# Mutating an antibody Fv against a Campylobacter upsaliensis AMP-binding enzyme

Target, from the Campylobacter upsaliensis AMP-binding enzyme: ELGEIEAVLNSHEKIKNSACIFKDDKLIAFYESEEELDLKGFCKQKLPPYMIASSFVRVEKFTLNANGKIDRKILSERA

Starting Fv, numbered sequentially along each chain: VH: EVQLLESGGGLVQPGGSLRLSCAASGFTFSDYAMAWVRQAPGKGLEWVSLLSKKSILKYYADSVKGRFTISRDNSKNTLFLQMNRLRVEDTAVYFCVRQNEELGGTFDLWGRGTLVTVSS VL: DIQMTQSPSTLSASVGDRVTMTCRASQTVDNYLAWYQQKPGKAPKLLIYQASTLHSGIPSRFSGSGSGTEFTLTISSLQPDDVATYYCQQYDDLFTFGLGTKVEIK

Co-folded model of the target and the binder:
């Protein structure tokens, strides 16, 4: 399900990569982009309201874990 | 014949626990987020909880947080609501509902409801 | 937390009358607004979603309008079968129902 949200975000021409975290009953979307984007409306056109992140946080570059994947533990601490 | 059938309601004392079940049939249960909505006798509708298709996203009304737990078993087409530390104000008919993404996220399918009475 | 205010609480009208009821949100919900009909002892039934879209199988005398914070449900010609309580519901930020409008025939 987080992957479904990430797939929608990744379909945006200005997003290089994305990762969503669900923590403390809140959905937070991190996105890798060169600029700040207004993504709520974009996501609302493709996803039901309960899948719309309560906040969108831009990162310049994701930190990767030992397996070369986005380090979701670091993102969860930052949320 | 698309339907939802709740069970597990009954009379319980304050502080007690109860587990509700909702059996789904006639549609692909695992394709839908599911929710619980309740209605106190003679009162309006109150959303209680929503659970996403794979149980990753779980949302609760503030009035039930920490006391109720929503869950599902997709292999058995069943939604559950575990209700702990019940209060008199939890007395209501509890409806199982389906959230439909094609209708923008509304509740398009409702069960008949099961009555929970919390009384000393 | 988005509060939904419905008015009137009770509405009495004659068969054939045009009936209008309103729903107001405490903040914008865009068009994420649904209307439900509930008869005593029954589960609610979806009438309108996305503020104005008629759900399949619902009679065309029902219509919805509005966006943002102010919404209206209209029954163009009230029928005996329409005696019920009507609830609005926002689904933009989780879910909140109004307290309902009870429709009666004089």
């Amino acid at each position: 399900e987080l992957g479904e949200i990430e797939a929608v975000l990744n379909s945006h021409e200005k997003i290089k990569n994305s990762a969503c975290i669900f923590k403390d009953d809140k959905l937070i979307a991190f996105y890798e982009s060169e600029e700040e984007l207004d993504l709520k409306g974009f996501c609302k056109q493709k996803l039901p309201p309960y899948m719309i992140a309560s906040s969108f946080v831009r990162v310049e570059k994701f930190t990767l874990n030992a397996n070369g994947k986005i380090d979701r533990k670091i993102l969860s601490e930052r949320a | 014949e698309v339907q939802l059938l709740e069970s597990g309601g009954g009379l319980v004392q304050p502080g007690g626990s109860l587990r509700l079940s909702c059996a789904a049939s006639g549609f692909t249960f695992s394709d839908y987020a599911m929710a619980w909505v309740r209605q106190a006798p003679g009162k309006g509708l109150e959303w209680v909880s929503l659970l996403s298709k794979k149980s990753i996203l779980k949302y609760y009304a503030d009035s039930v947080k920490g006391r109720f737990t929503i869950s599902r078993d997709n292999s058995k087409n069943t939604l559950f609501l575990q209700m702990n530390r019940l209060r008199v104000e939890d007395t209501a008919v509890y409806f199982c509902v389906r959230q439909n993404e094609e209708l923008g996220g509304t509740f398009d399918l409702w069960g008949r409801g099961t009555l929970v009475t919390v009384s000393s | 937390d988005i509060q939904m205010t419905q008015s009137p609480s009770t509405l009495s009208a004659s068969v054939g009358d045009r009936v209008t009821m309103t729903c107001r949100a405490s903040q914008t919900v865009d068009n994420y607004l649904a209307w439900y009909q509930q008869k005593p002892g029954k589960a609610p039934k979806l009438l309108i979603y996305q503020a104005s879209t008629l759900h399949s199988g619902i009679p065309s005398r029902f219509s919805g309008s509005g966006s943002g914070t102010e919404f209206t449900l209209t029954i163009s010609s009230l029928q005996p079968d329409d005696v019920a309580t009507y609830y609005c519901q926002q689904y933009d930020d989780l879910f909140t129902f109004g307290l309902g409008t009870k429709v009666e025939i004089k």

All structures, and all verdicts on whether binding rose, fell or held, were computed rather than measured.

## Light Y32D and light D92W

With light Y32D and D92W, the target was predicted to be held far more weakly. Light Y32 had lain against target K44 and P49 and hydrogen-bonded to the K44 backbone, while light D92 formed a salt bridge with that lysine. No reliable pose emerged, so new contacts could not be read.

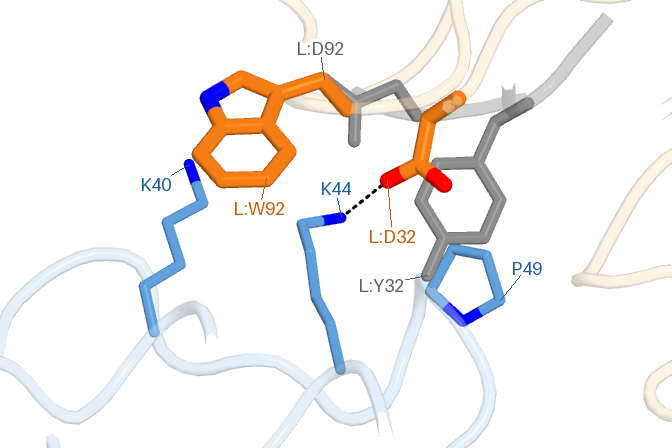
Light Y32D and D92W near target K40, K44 and P49, with old side chains gray, new ones orange and target residues blue. These views use one predicted model apiece and draw its polar contacts as dashes; a bond that most other predictions lack is treated as absent in the text.

## Heavy E101N and light N31S

Heavy E101N with light N31S tightened the predicted hold. Heavy E101, in CDR-H3, had rested on target P48, close to the like charge of target E4. Asparagine kept the packing without the charge, plausibly relieving repulsion. Light 31 made no lasting contact either way, though its contribution was not isolated. This candidate became the running best.

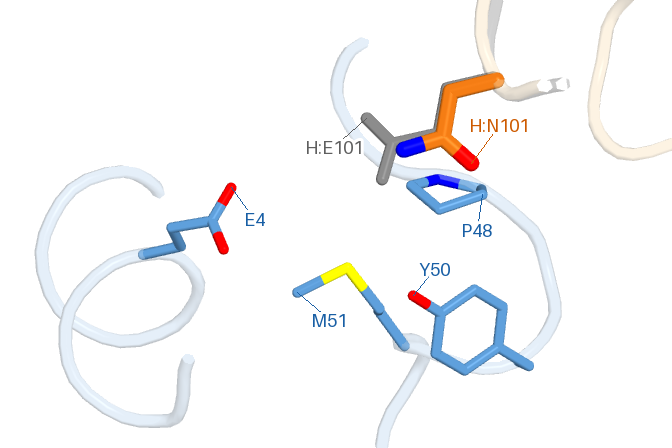
Heavy E101N beside target E4, P48, Y50 and M51.

## Heavy S52R and light Y91K

Heavy S52R with light Y91K was a large predicted loss for binding. Heavy S52, in CDR-H2, had hydrogen-bonded to target E1 and touched target Y50; light Y91 only grazed target P49. The candidate could not be placed with confidence. Arginine might pair with E1, but perhaps lacked room.

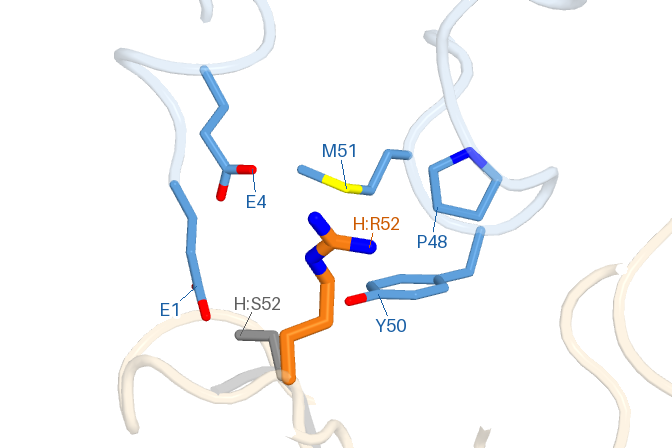
Heavy S52R, overlaid on the earlier pose, near target E1, E4, P48, Y50 and M51.

## Light D30W and light Y91V

Between the running best and the light D30W, Y91V candidate, the prediction favored the running best. Tryptophan traded the salt bridge from light D30 to target K44 for a glancing touch, and light Y32 lost its packing on that lysine. Valine, like the tyrosine, merely brushed target P49, so the lost charge pair seemed the likelier cause.

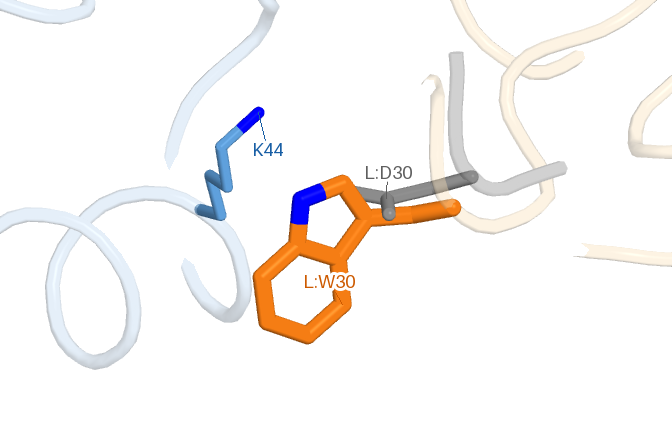
Light D30W beside target K44.

## Heavy S52P and heavy K58R

Following heavy S52P and K58R, modelled binding was far worse than for the running best, with no dependable pose. Proline removed the hydroxyl available to target E1 and may have distorted CDR-H2. Heavy K58 had scarcely reached target F22 and D25, making its conservative replacement the lesser suspect.

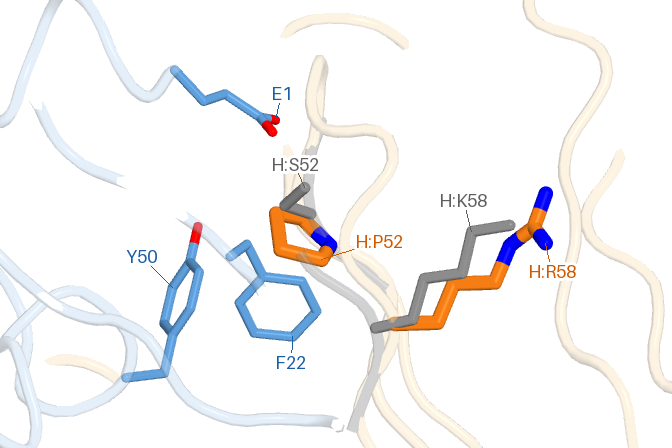
Heavy S52P and K58R, overlaid on the earlier pose, near target E1, F22 and Y50.

## Heavy Y59D and light D92Y

Were heavy Y59D and light D92Y adopted, the expected grip would be much weaker. Heavy Y59 had packed against target F22 and Y50 and hydrogen-bonded to the Y50 backbone, a reach aspartate could hardly match. Light D92Y also removed a charge partner of target K44. The pose was unresolved.

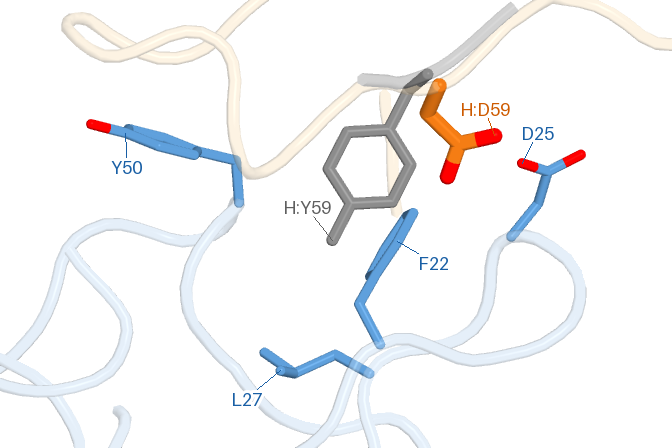
Heavy Y59D near target F22, D25, L27 and Y50.

## Heavy L57Y and light Y32G

Heavy L57Y with light Y32G greatly loosened the computed hold, leaving no trustworthy pose. Heavy L57 had nestled against target F22 and Y50, where a bigger ring might not fit. Glycine meanwhile stripped away the light-chain side chain covering target K44 and P49.

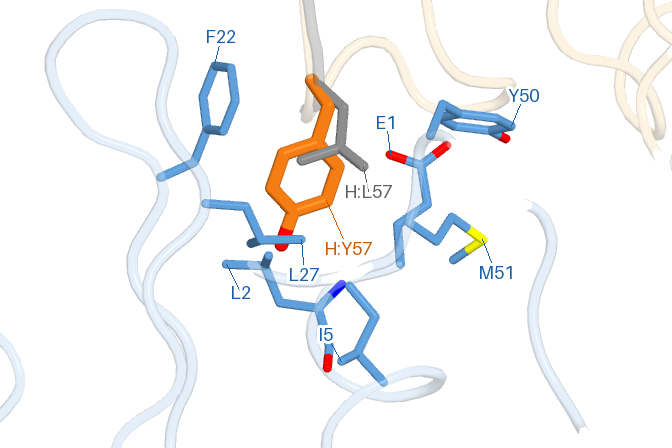
Heavy L57Y, overlaid on the earlier pose, among target L2, F22, Y50 and M51.

## Heavy L57Y and heavy N101V

Heavy L57Y with N101V was a severe loss for predicted binding. The pose was again uncertain, now with light Y32 intact, which strengthened suspicion of tyrosine at heavy 57. Still, replacing the polar heavy N101 beside target P48 with a branched hydrophobe could have contributed.

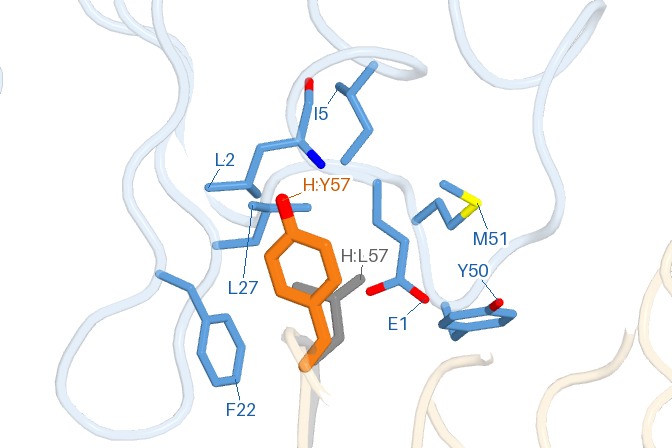
Heavy L57Y, superposed on the earlier pose, near target F22, L27, Y50 and M51.

## Heavy Y59R and light D30T

Of the running best and the heavy Y59R, light D30T candidate, the running best was by far the better modelled binder. Arginine removed the ring lying on target F22 and Y50, and threonine could not form a salt bridge with target K44. No convincing pose remained to tell these effects apart.

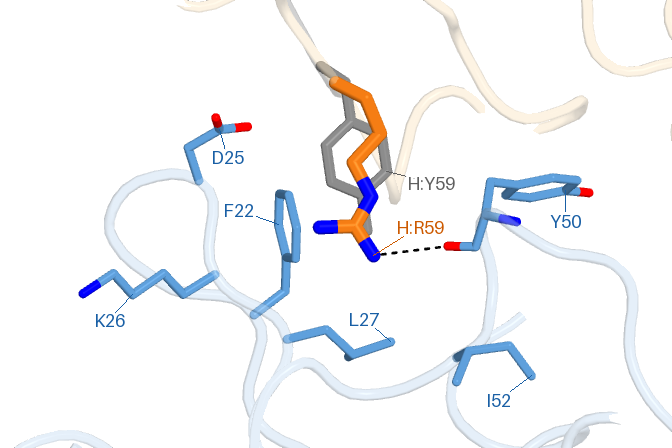
Heavy Y59R near target F22, D25, L27 and Y50.

## Heavy N100T and light D30E

After heavy N100T and light D30E, the target was predicted to be bound better than by the running best. Glutamate preserved the salt bridge to target K44, perhaps with a more comfortable reach. Heavy 100 made no persistent contact before or after, but CDR-H3 contacts shifted: heavy L103 met target K46 and L47, while heavy N101 left target P48. Either mutation could have been responsible, and both joined the running best.

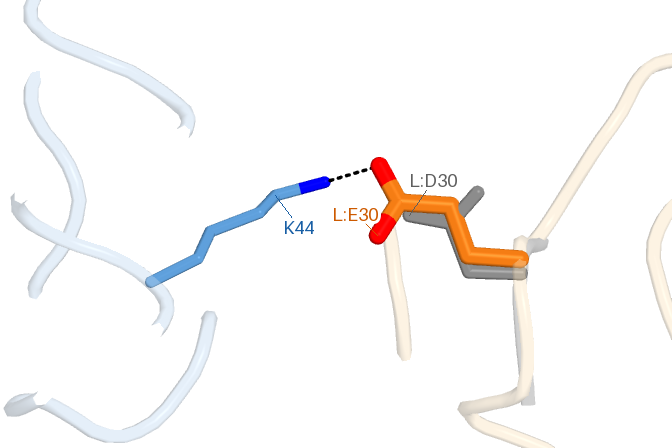
Light D30E beside target K44.

## Heavy K54D and heavy Q99V

With heavy K54D and Q99V, the target was expected to be held more tightly. Heavy K54 had hydrogen-bonded to target E1 through its own backbone; aspartate instead bonded to the backbone of E1, still packing against that residue. Valine, like the glutamine, lay on target Y50, offering the ring a less polar neighbor.

Heavy N101 regained target P48 and both packed on and hydrogen-bonded to Y50, while heavy L103 released target K46 and L47. Closer enclosure of Y50 may explain the gain. The pair was carried forward as the running best.

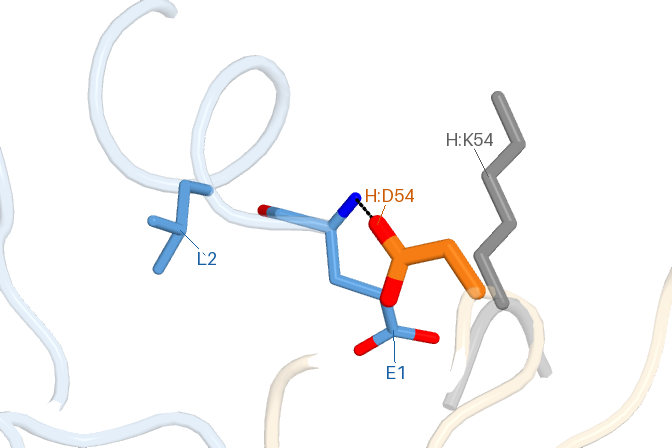
Heavy K54D beside target E1 and L2.

## Heavy S52L and light Y32K

Heavy S52L with light Y32K made the predicted hold far looser. The serine by now touched only target E1. Leucine also reached target Y50 and M51, but heavy A33 lost Y50 and heavy L57 lost both, suggesting that it displaced its neighbors. Lysine at light 32 kept target P49 but lost target K44, whose charge it shared.

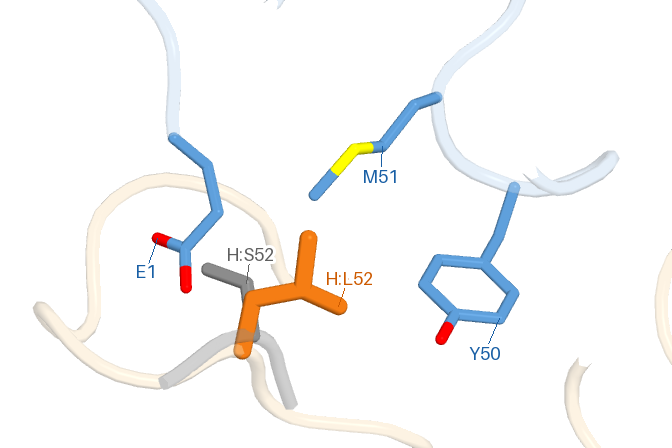
Heavy S52L against target E1, Y50 and M51.

## Heavy L50K and light Y32S

Heavy L50K with light Y32S was a major computed loss, and no pose was credible. Heavy L50 had supported target Y50, where lysine would probably bury a charge. Serine was presumably too small to cover target K44 and P49 as light Y32 had.

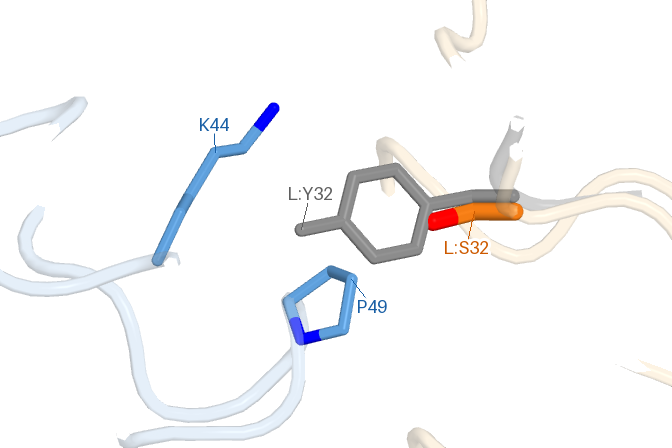
Light Y32S, overlaid on the earlier pose, near target K44 and P49.

## Light Y32Q and light D92G

Compared with the light Y32Q, D92G candidate, the running best was the better predicted binder. Glutamine held target P49 but not K44, and glycine gave up the K44 salt bridge, barely skimming P49. Heavy L57 also lost target M51, and heavy V99 lost target Y50, hinting that loosening one side unsettled the other.

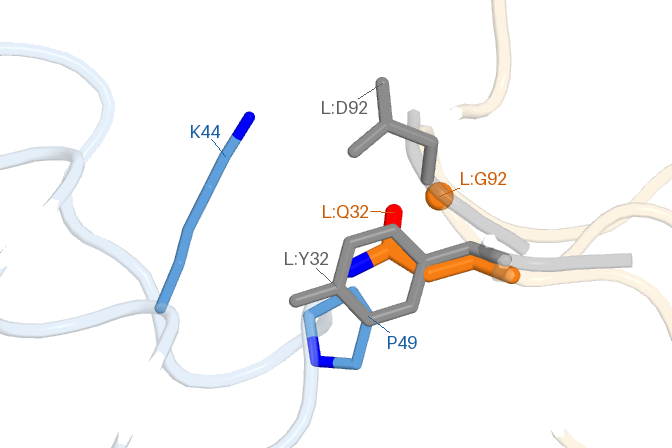
Light Y32Q and D92G near target K44 and P49.

## Heavy G104A and heavy G105S

Following heavy G104A and G105S, modelled binding was about as good as for the running best, which stayed in place. Both glycines had only skirted the target loop around P48. Alanine made no lasting contact, whereas serine packed on target Y50. Heavy S52 regained its hydrogen bond to target E1, and heavy L103 met target K46 and L47. These gains were apparently offset by packing lost at heavy D54, V99 and N101.

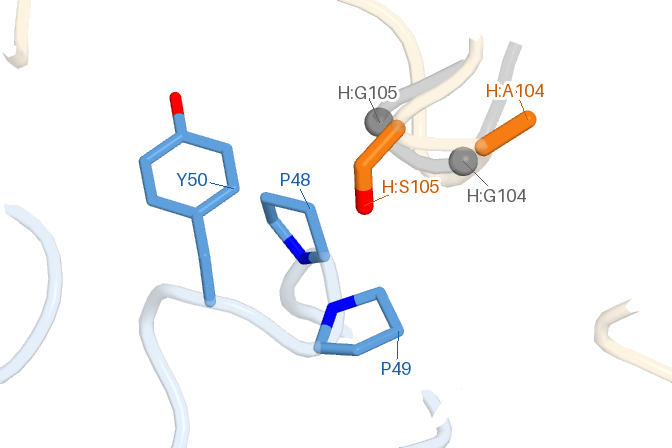
Heavy G104A and G105S near target P48, P49 and Y50.

## Heavy K53Y and heavy Y59V

Adopting heavy K53Y and Y59V would, by prediction, weaken the hold sharply. Tyrosine at heavy 53 still touched target E1, but the backbone hydrogen bond to it and the salt bridge to target E4 were gone. Valine at heavy 59 reached neither target F22 nor the Y50 backbone, and heavy L57 slipped off target M51. Either mutation could account for the drop.

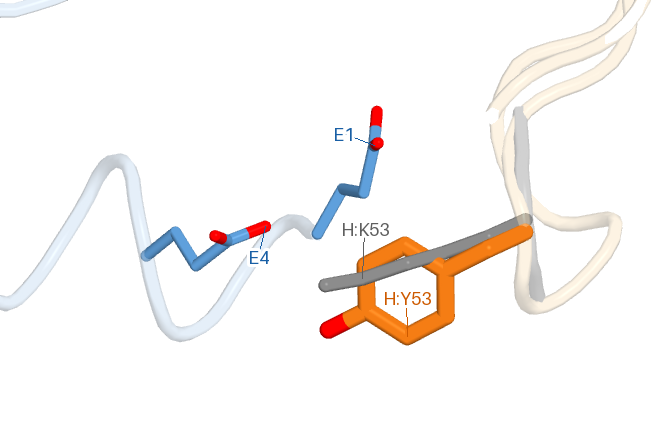
Heavy K53Y beside target E1 and E4.

## Heavy G105T and light Y91W

Heavy G105T with light Y91W loosened the computed hold. Tryptophan packed on target P49, as the tyrosine now did, and threonine just grazed that proline instead of target P48 and Y50. Heavy S52 and D54 gained hydrogen bonds to target E1, and heavy Y59 gained Y50 packing. However, heavy N101 lost its hold on P48 and Y50, perhaps crowded out by the added bulk.

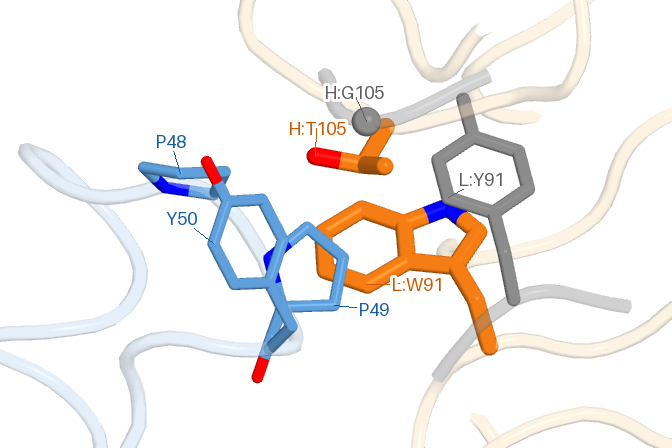
Heavy G105T and light Y91W near target P48, P49 and Y50.

## The final design

The best design overall combined heavy K54D, Q99V, N100T and E101N with light D30E and N31S. It was predicted to bind far better than the start, with a confidently modelled interface.

Final Fv: VH: EVQLLESGGGLVQPGGSLRLSCAASGFTFSDYAMAWVRQAPGKGLEWVSLLSKDSILKYYADSVKGRFTISRDNSKNTLFLQMNRLRVEDTAVYFCVRVTNELGGTFDLWGRGTLVTVSS VL: DIQMTQSPSTLSASVGDRVTMTCRASQTVESYLAWYQQKPGKAPKLLIYQASTLHSGIPSRFSGSGSGTEFTLTISSLQPDDVATYYCQQYDDLFTFGLGTKVEIK

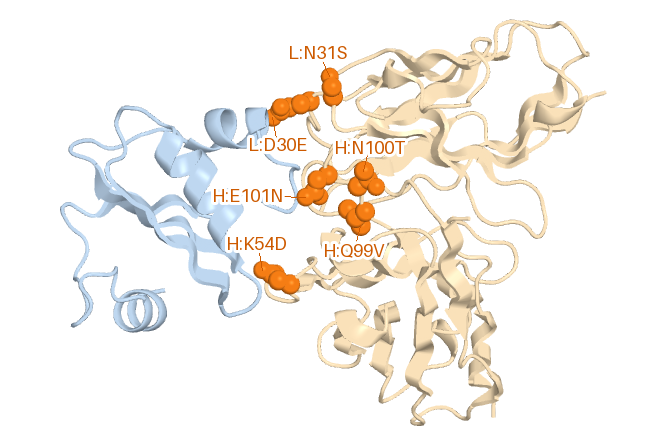
The final complex, target pale blue and binder pale orange, with side chains that differ from the start as orange spheres.

## What this target wants

Mutations came in pairs, so single-position preferences remained inferences. The predictions favored enclosing target Y50 with compact hydrophobes at heavy A33, L50, L57 and V99, plus the neutral, hydrogen-bonding heavy N101. Heavy Y59 supplied a ring for target F22 and a bond to the Y50 backbone.

Around target E1 and E4, they favored a small heavy S52, a positive heavy K53 and an aspartate at heavy 54 that engaged the E1 backbone. Target K44 was best served by acids at light 30 and 92, with light Y32 spanning K44 and P49 and light Y91 resting on P49.

They disfavored an acid at heavy 101, bulk or proline at heavy 52, tyrosine at heavy 57, lysine at heavy 50, and removing the acids facing K44. Every candidate that replaced light Y32, light Y91 or heavy Y59 was predicted to bind worse.